The target was dihydroneopterin triphosphate diphosphatase from unclassified Gammaproteobacteria.

Target sequence: MPQYRRPESVLVVIYTPKYECLLLERVNPIGFWQSVTGTLQWGESLQEAAVREVFEETGLGTSGLWDTGIRRSFPILPEWKDRYEEGVKENMEHLLYLKIPAICQITLNPAEHLSYRWENLKKSIQTVASWTNREALERLLHMSDD

Starting minibinder sequence: MDRELIEELRRRLLERYEEEGTLNLAEAFFILQQVEGMSEEVRKYADNAAHQFMEDKLAFSLEDLERFLDRVEEEFQ

Computed backbone of the complex, before any changes:
């Protein structure tokens, strides 16, 4: 039974045909806005993890989920090294999009997020805290111009 | 790193520490991300760190705050 964290995660950008994006405010640190994210459990496929994380964090179903094939890595910092097997240096984040028909009310997990809002895509790019999240929204913006 | 930027970071961390009564790694890296004048390299490092430490709620001592500042200087000399 692995006791280590898996060095893989998902980032799921949830949006509508009008390019309204779902953003979630973290409990810690307050003011940190993000799309759905989470670490894969051992034995999970990428799709299974994305479905689980979307449901856990928002209560939404995942019809319209697609795996972009885009991956970004970032280094595991020294304070976290003990959470991973020795020799693991980076976390790999997989980008997925979830297009849903319209804005709606969601069910937050209050252990993870304080609040949520729907924001237009251009503003969402300015709002999210993480560079990988911002890049994912910028990519969506580029696609919307096609 | 510019010494003026490190001193601004110290000031903001101490202010948060004294006003809130708590400070943790996620908050410290989030504050680092917000200091004007930090390079894009520092900002990307800080936002990844804040993301990684979302579950870390151990409160800083003043000694931890100084170690954090040393860490930032070491990473971006």
């Amino acid at each position: 039974m692995p006791q280590y964290r898996r060095p893989e995660s998902v980032l799921v950008v949830i949006y509508t045909p009008k390019y309204e994006c779902l953003l979630l405010e973290r409990v810690n640190p307050i003011g940190f806005w993000q799309s759905v994210t989470g670490t894969l459990q051992w034995g999970e496929s990428l799709q299974e993890a994305a479905v689980r994380e979307v449901f856990e964090e928002t209560g939404l179903g995942t019809s319209g989920l697609w795996d972009t094939g885009i991956r970004r890595s970032f280094p595991i910092l020294p304070e976290w090294k003990d959470r991973y097997e020795e020799g693991v240096k980076e976390n790999m984040e997989h980008l997925l999009y979830l297009k849903i028909p319209a804005i709606c009310q969601i069910t937050l997990n209050p252990a993870e997020h304080l609040s949520y809002r729907w924001e237009n895509l251009k503003k969402s790019i300015q709002t999210v805290a993480s560079w990988t999240n911002r890049e994912a929204l910028e990519r969506l913006l580029h696609m919307s111009d096609d | 790193m510019d010494r003026e930027l490190i001193e601004e970071l110290r000031r903001r961390l101490l202010e948060r520490y004294e006003e809130e009564g708590t400070l943790n790694l996620a908050e410290a890296f989030f504050i680092l991300q917000q200091v004007e004048g930090m390079s894009e390299e520092v900002r990307k490092y800080a936002d990844n760190a804040a993301h990684q430490f979302m579950e870390d709620k151990l409160a800083f001592s003043l000694e931890d705050l100084e170690r954090f500042l040393d860490r930032v200087e070491e990473e971006f000399q």

All structures and binding effects here were model predictions, and experiments might show something different.

In the first step, when R71M was put into the binder, predicted affinity for the target fell. R71, on the binder's fourth helix, had formed a salt bridge with target E79. Methionine has no charge to sustain that pairing, which probably explained the loss, although the variant could not be placed reliably on the target. The starting design remained the parent, the best design so far and the basis for the next mutation.

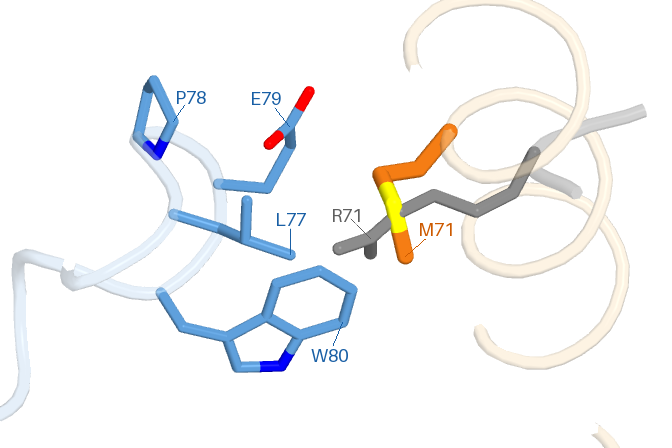
R71M near target L77, P78, E79 and W80, with the old side chain in gray, the new one in orange and target residues in blue. Dashes in these pictures mark polar contacts in a single prediction; a bond that most other predictions lack is treated as absent in the text.

With F30Y made, recognition of the target was predicted to deteriorate, and the mutation was dropped. F30, on the binder's second helix, had rested against target P29, G31 and F32. Tyrosine adds only a hydroxyl, but that group may have been hard to fit or hydrate against this largely nonpolar loop. The variant's binding geometry was uncertain.

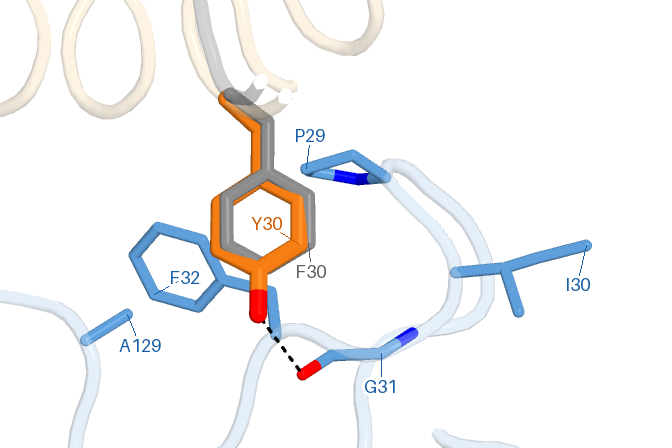
F30Y beside target P29, I30, G31, F32 and A129.

Carrying E27M, the binder formed a modelled interaction weaker than that of the parent, which was retained. E27, also on the second helix, had only grazed target N28 and P29, and the variant had no dependable docked structure. Such marginal contacts did not explain the result.

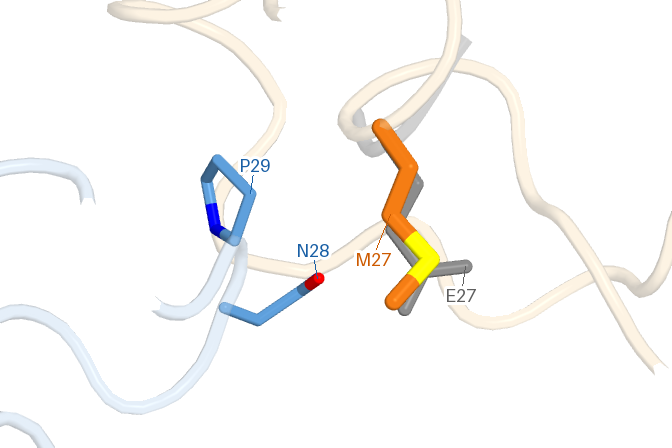
E27M with target N28 and P29.

When Q33H was introduced further along that helix, predicted affinity rose, and the variant became the parent. Histidine preserved the hydrogen bond that glutamine had made to the backbone of target A129, while binder Q52 gained contact with target L77. The more rigid side chain may have settled the binder slightly differently, but the local contacts gave no clear reason for the gain.

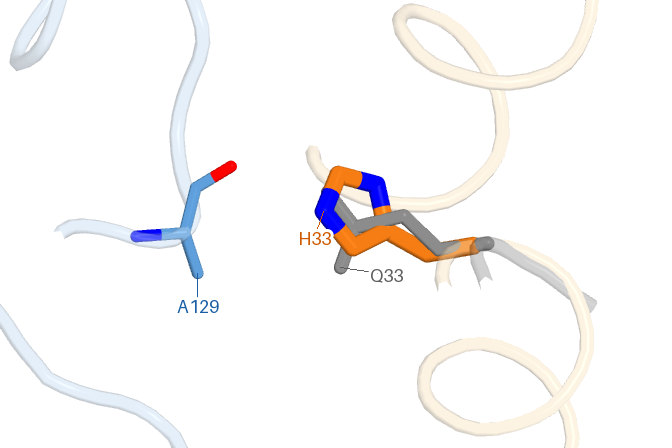
Q33H next to target A129.

With K44Y/N48D/D56M/R71K, recognition was expected to deteriorate sharply, and the set was discarded. On the binder's third helix, K44 had lain against target W131, and N48 had touched target F74 and hydrogen-bonded to the backbone of P75. Binder D56, in a loop, had skimmed target N28 and R83, while R71 had paired with target E79. Aspartate cannot donate a hydrogen bond as asparagine does, and lysine has less reach than arginine. Either could have mattered, but without a trustworthy complex or separate variants, no single cause could be assigned.

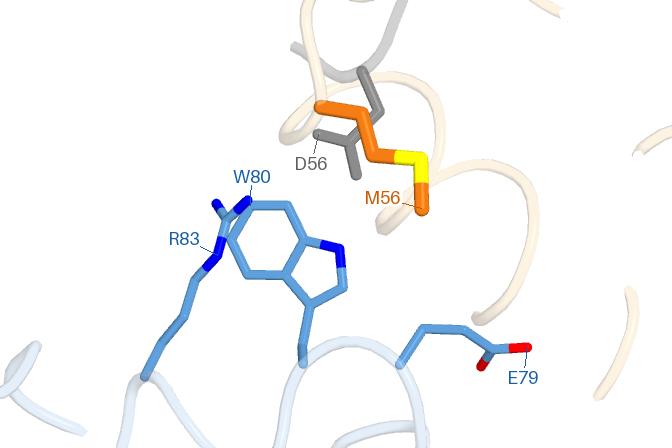
D56M near target E79, W80 and R83, with the variant laid onto the earlier design's pose.

Carrying K44I/N48V/Q52L/K57V, the binder formed a far weaker predicted interaction than the parent and was set aside. The mutations changed the residue facing target W131 and a loop lysine at the fringe of target V27 and N28. They also removed the amides through which binder N48 bonded to the backbone of target P75, and Q52 to that of P75 and L77. Aliphatic side chains cannot satisfy exposed backbone groups, a plausible contribution to the loss, though the new arrangement was unresolved.

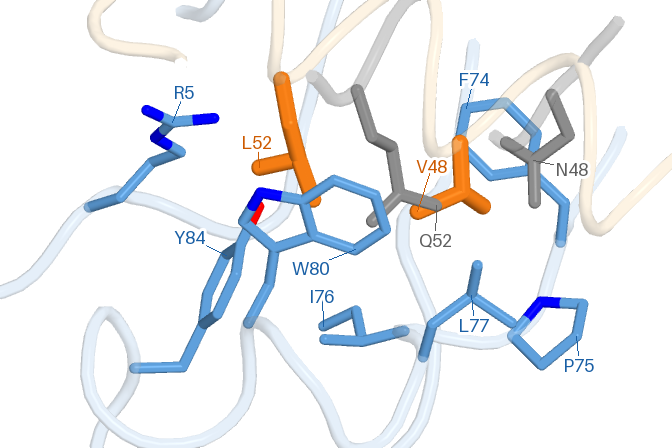
Q52L and N48V among target R5, F74, P75, I76, L77, W80 and Y84.

When A49G/A50R was put into the third helix, computed affinity fell steeply, and the parent stayed. Binder A49 had lightly contacted target L77, and A50 had sat against target F32. Glycine tends to loosen a helix, and arginine may have been too large for a space occupied by a methyl group. No reliable complex emerged to distinguish these possibilities.

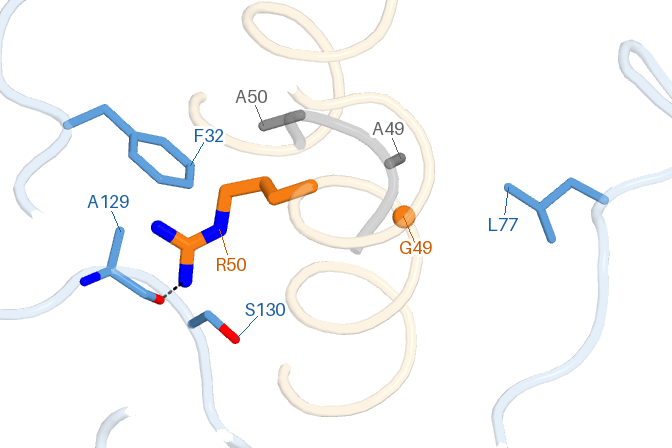
A50R and A49G with target F32, L77, A129 and S130.

With L62D made, recognition was predicted to deteriorate, so leucine was kept. Neither residue at this fourth-helix position made lasting contact with the target. Elsewhere, binder N48, A49 and A50 gained contacts with target W131, L77 and R26, respectively, while Q52 lost its packing against L77. The effect was presumably indirect, perhaps because a charge disturbed the binder's own helical packing.

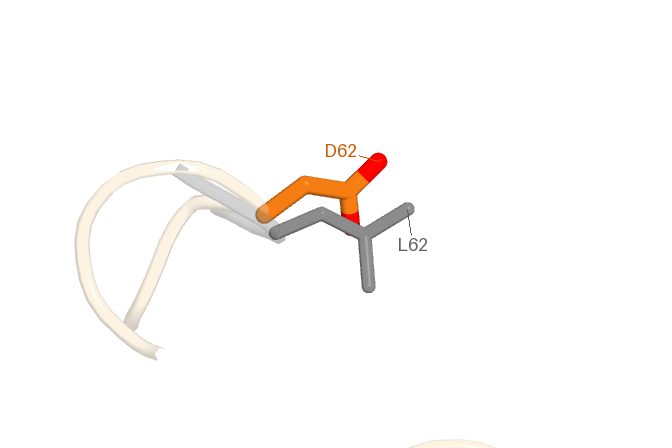
L62D, with the old binder laid onto the new pose and no target residue close enough to be drawn.

Carrying L25K/H51E/E55D/R67A, the binder formed a stronger modelled interaction than the parent and replaced it. In the loop after the third helix, binder D55 made a salt bridge with target R26, whereas E55 had only brushed target R83. Binder K25 came within reach of target E79, where leucine had made no steady contact, and N48 gained a hydrogen bond to target W131. Position 67 stayed clear of the target. H51E looked less favorable, exchanging contact with target F32 and a hydrogen bond to T37 for a negative charge near target E93. The gain belonged to the set and did not show that every member helped.

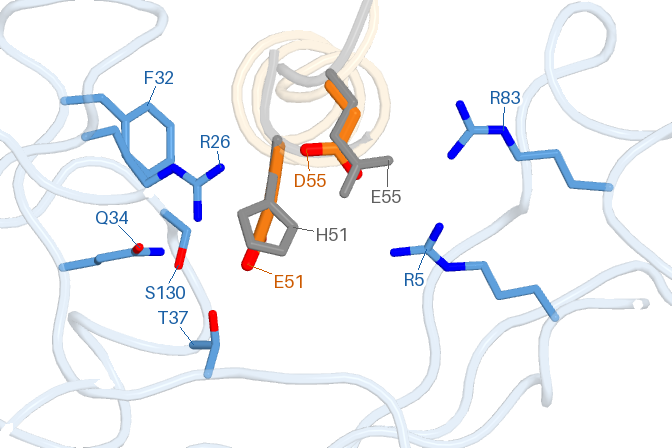
H51E and E55D amid target R5, R26, F32, Q34, T37, R83 and S130.

When F53A was introduced, predicted affinity rose, and the mutation was carried forward. On the third helix, phenylalanine had contacted target L77, E79 and W80, whereas alanine touched only W80. Binder N48 also switched its hydrogen bond from target W131 to the backbone of P75. The ring may have crowded this surface, so that a smaller residue allowed a better fit despite making less contact.

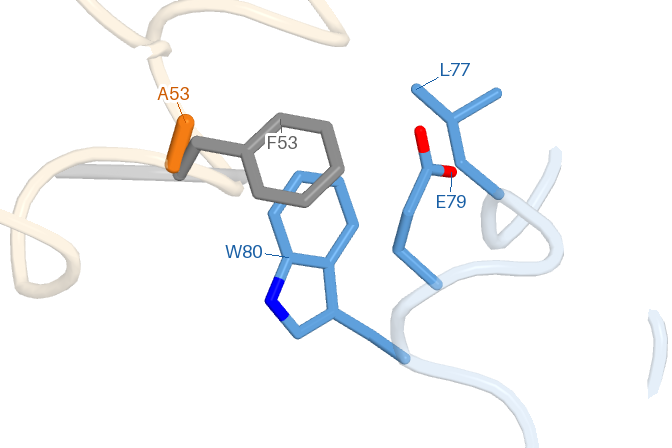
F53A facing target L77, E79 and W80.

With N24S/F30R, recognition was expected to deteriorate greatly, and the pair was rejected. N24, in the loop before the binder's second helix, had hydrogen-bonded to target N28, and F30 had covered target P29, G31 and F32. Serine might have fallen short of that bond, while arginine brought a charge to a largely nonpolar patch. The variant's placement was uncertain, and the two effects could not be separated.

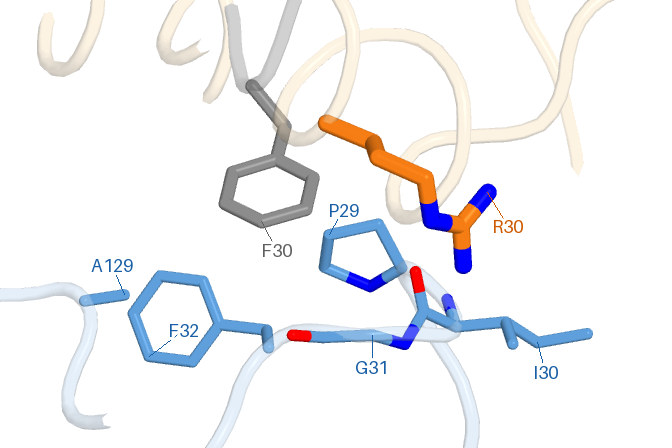
F30R near target P29, I30, G31, F32 and A129, with the variant laid onto the earlier design's pose.

Carrying K44R, the binder formed a predicted interaction that roughly matched that of the parent, which was left unchanged. Arginine lay against target W131 as lysine had. Both offer a long, positively charged side chain suited to an aromatic face, which probably made them interchangeable here.

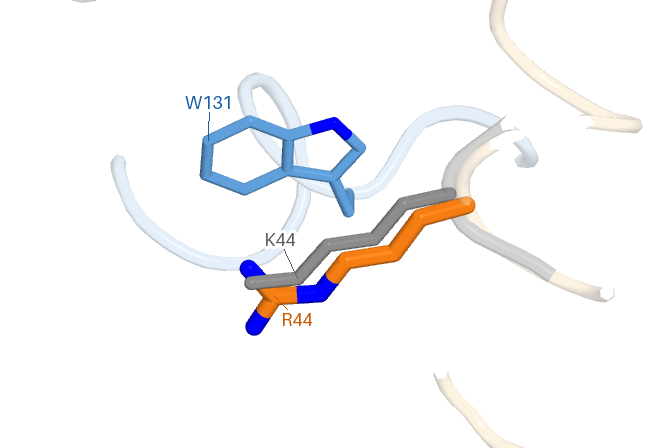
K44R against target W131.

When N24S/K25M/K44R/D47L was put into the binder, computed affinity dropped sharply, and the set was abandoned. S24 lost the hydrogen bond to target N28, and M25 contacted target P29 where lysine had met W80. R44 stayed on target W131, but L47, on the third helix, lost aspartate's contact with target S130 and its hydrogen bond to the W131 backbone. The binder shifted, and F30 left its patch on the target. New contacts, including a salt bridge from binder D55 to target R83, evidently did not compensate. Since K44R alone had been neutral, the other mutations were the likelier causes.

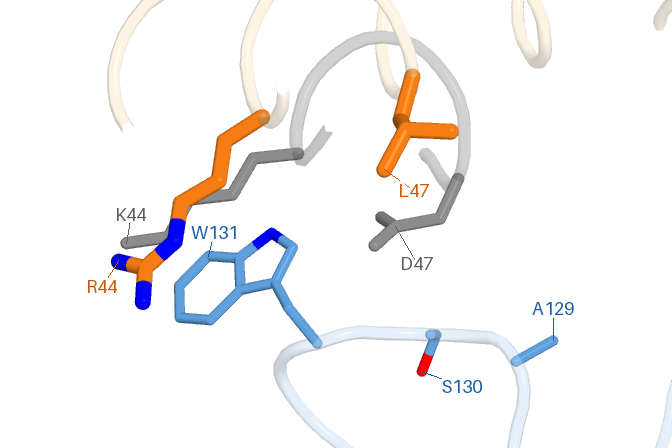
D47L and K44R with target A129, S130 and W131.

With F29L made, recognition was predicted to deteriorate markedly, so phenylalanine was retained. F29, on the binder's second helix, had only grazed target E79 and W80. Leucine instead met target F32 in a shifted complex. Although other contacts formed, binder N24 lost its bond to target N28, and D47 lost its bond to the backbone of target W131. The ring may therefore have supported the binder's shape or orientation more than its light contacts suggested.

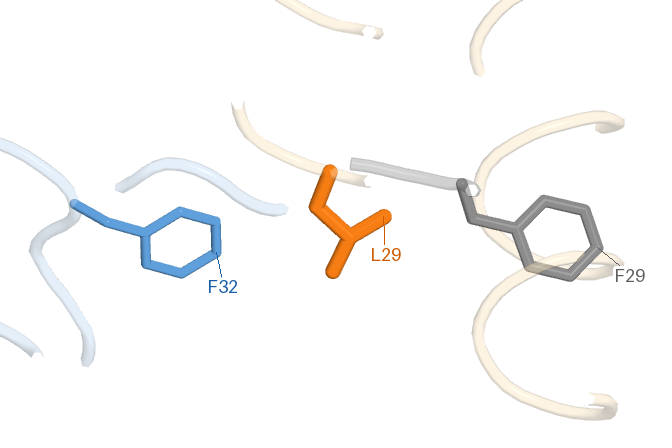
F29L near target F32, with the old binder laid onto the new pose.

Carrying F29I/R71Q, the binder formed a much weaker modelled interaction than the parent and was not kept. I29 made only glancing contact with target W80, and neutral Q71 stayed near target E79 without the salt bridge. Binder D47, A49 and A50 gained contacts, but these apparently counted for less. Both positions had already proved sensitive to single mutations, so both may have contributed.

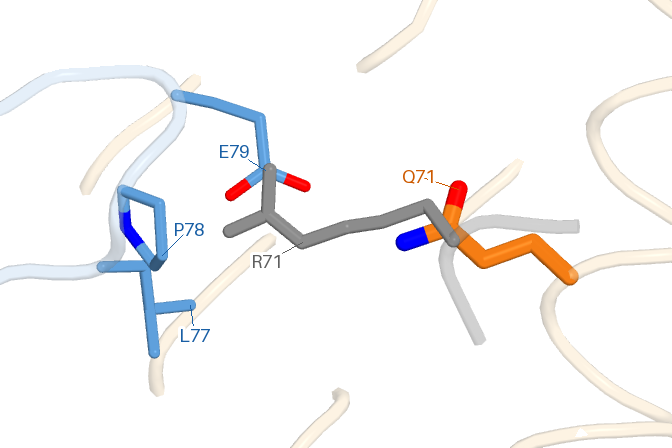
R71Q beside target L77, P78 and E79.

When N24L/Q52F was introduced, predicted affinity fell steeply, and the parent stood. Binder N24 had bonded to target N28, while Q52 had bonded to the backbone of target P75 and L77 and rested against W80. Neither new side chain could make such hydrogen bonds, and phenylalanine added bulk. These were plausible causes, but no credible docked structure was obtained.

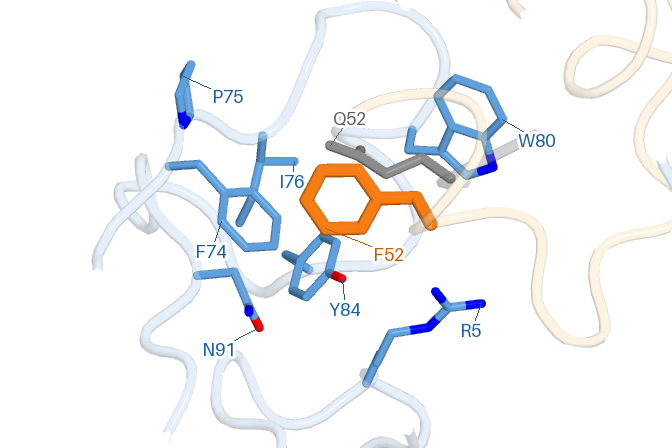
Q52F among target R5, F74, P75, I76, W80, Y84 and N91.

With K44R/N48H, recognition was predicted to improve, and the variant became the parent. R44 kept the contact with target W131. H48 gave up asparagine's bond to the backbone of target P75, but nestled against target F74, S130, W131 and T132 and hydrogen-bonded to T132. Binder K25 also gained a salt bridge with target E79, while F29 and Q52 gained packing against target L77 and I76, respectively. Because K44R alone had been neutral on the same parent, N48H probably supplied the gain, its polar ring suiting a site lined with both aromatic and hydroxyl groups.

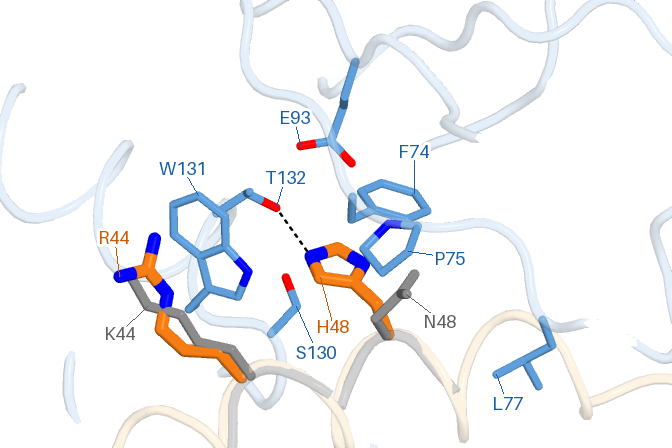
N48H and K44R with target F74, P75, L77, E93, S130, W131 and T132.

Carrying A49G, the binder formed a weaker predicted interaction than the parent, and alanine was kept. Its methyl group had rested on target L77, whereas glycine only skimmed L77 and W80. Despite some new contacts nearby, binder H48 lost its hydrogen bond to target T132, and K25 lost its salt bridge with target E79. Poorer packing and a more flexible helix were likely explanations.

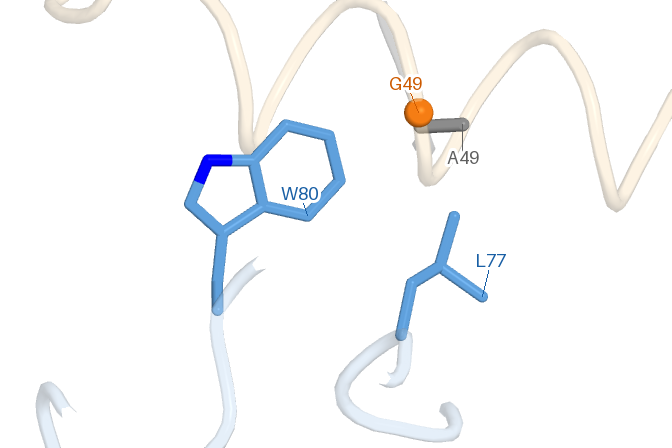
A49G near target L77 and W80.

The best design overall carried L25K/Q33H/K44R/N48H/H51E/F53A/E55D/R67A. It was predicted to bind far better than the starting design, through a confidently modelled interface.

Final sequence: MDRELIEELRRRLLERYEEEGTLNKAEAFFILHQVEGMSEEVRRYADHAAEQAMDDKLAFSLEDLEAFLDRVEEEFQ

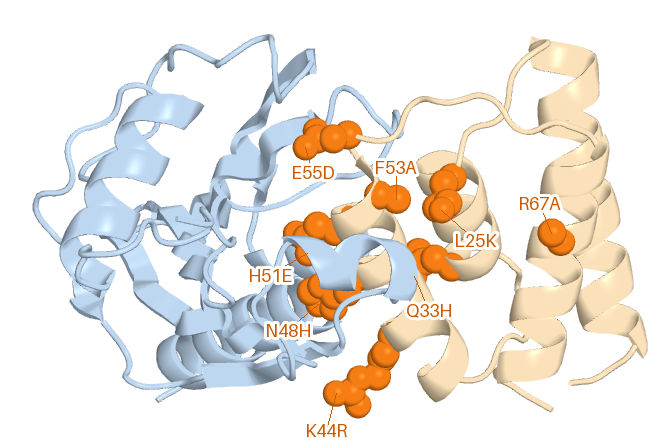
The whole final complex, with the target in pale blue, the binder in pale orange and side chains that differ from the start as orange spheres.

Taken together, the predictions favored a binder that combined close nonpolar packing with well-placed polar groups. At the target loop from N28 to F32, they favored an unmodified phenylalanine at binder position 30, supported by A26, A50 and M54, with N24 bonding to target N28. Around target F74 to W80, they favored an amide at binder position 52 to bond with the backbone, phenylalanine at 29, and alanine at 49 and 53. Target E79 was best met by positive charge, from binder R71 and K25. At target S130 to T132, the preferred binder residues were aspartate at 47, histidine at 48, and either lysine or arginine at 44. Histidine was also favored at binder position 33, although it made no steady contact in the final complex. The case for N24, K25, D47, A50 and Q52 rested on contacts and combined mutations, and was correspondingly less certain.

The predictions disfavored removing the charge at binder position 71, adding polarity at 30, shrinking the ring at 29, placing glycine at 49, or introducing aspartate at 62 or methionine at 27. Sets that replaced hydrogen-bonding residues with hydrophobic ones also fared poorly. Binder E51 remained close to the like charge of target E93 and was never tested alone, so the predictions gave no reason to copy that feature.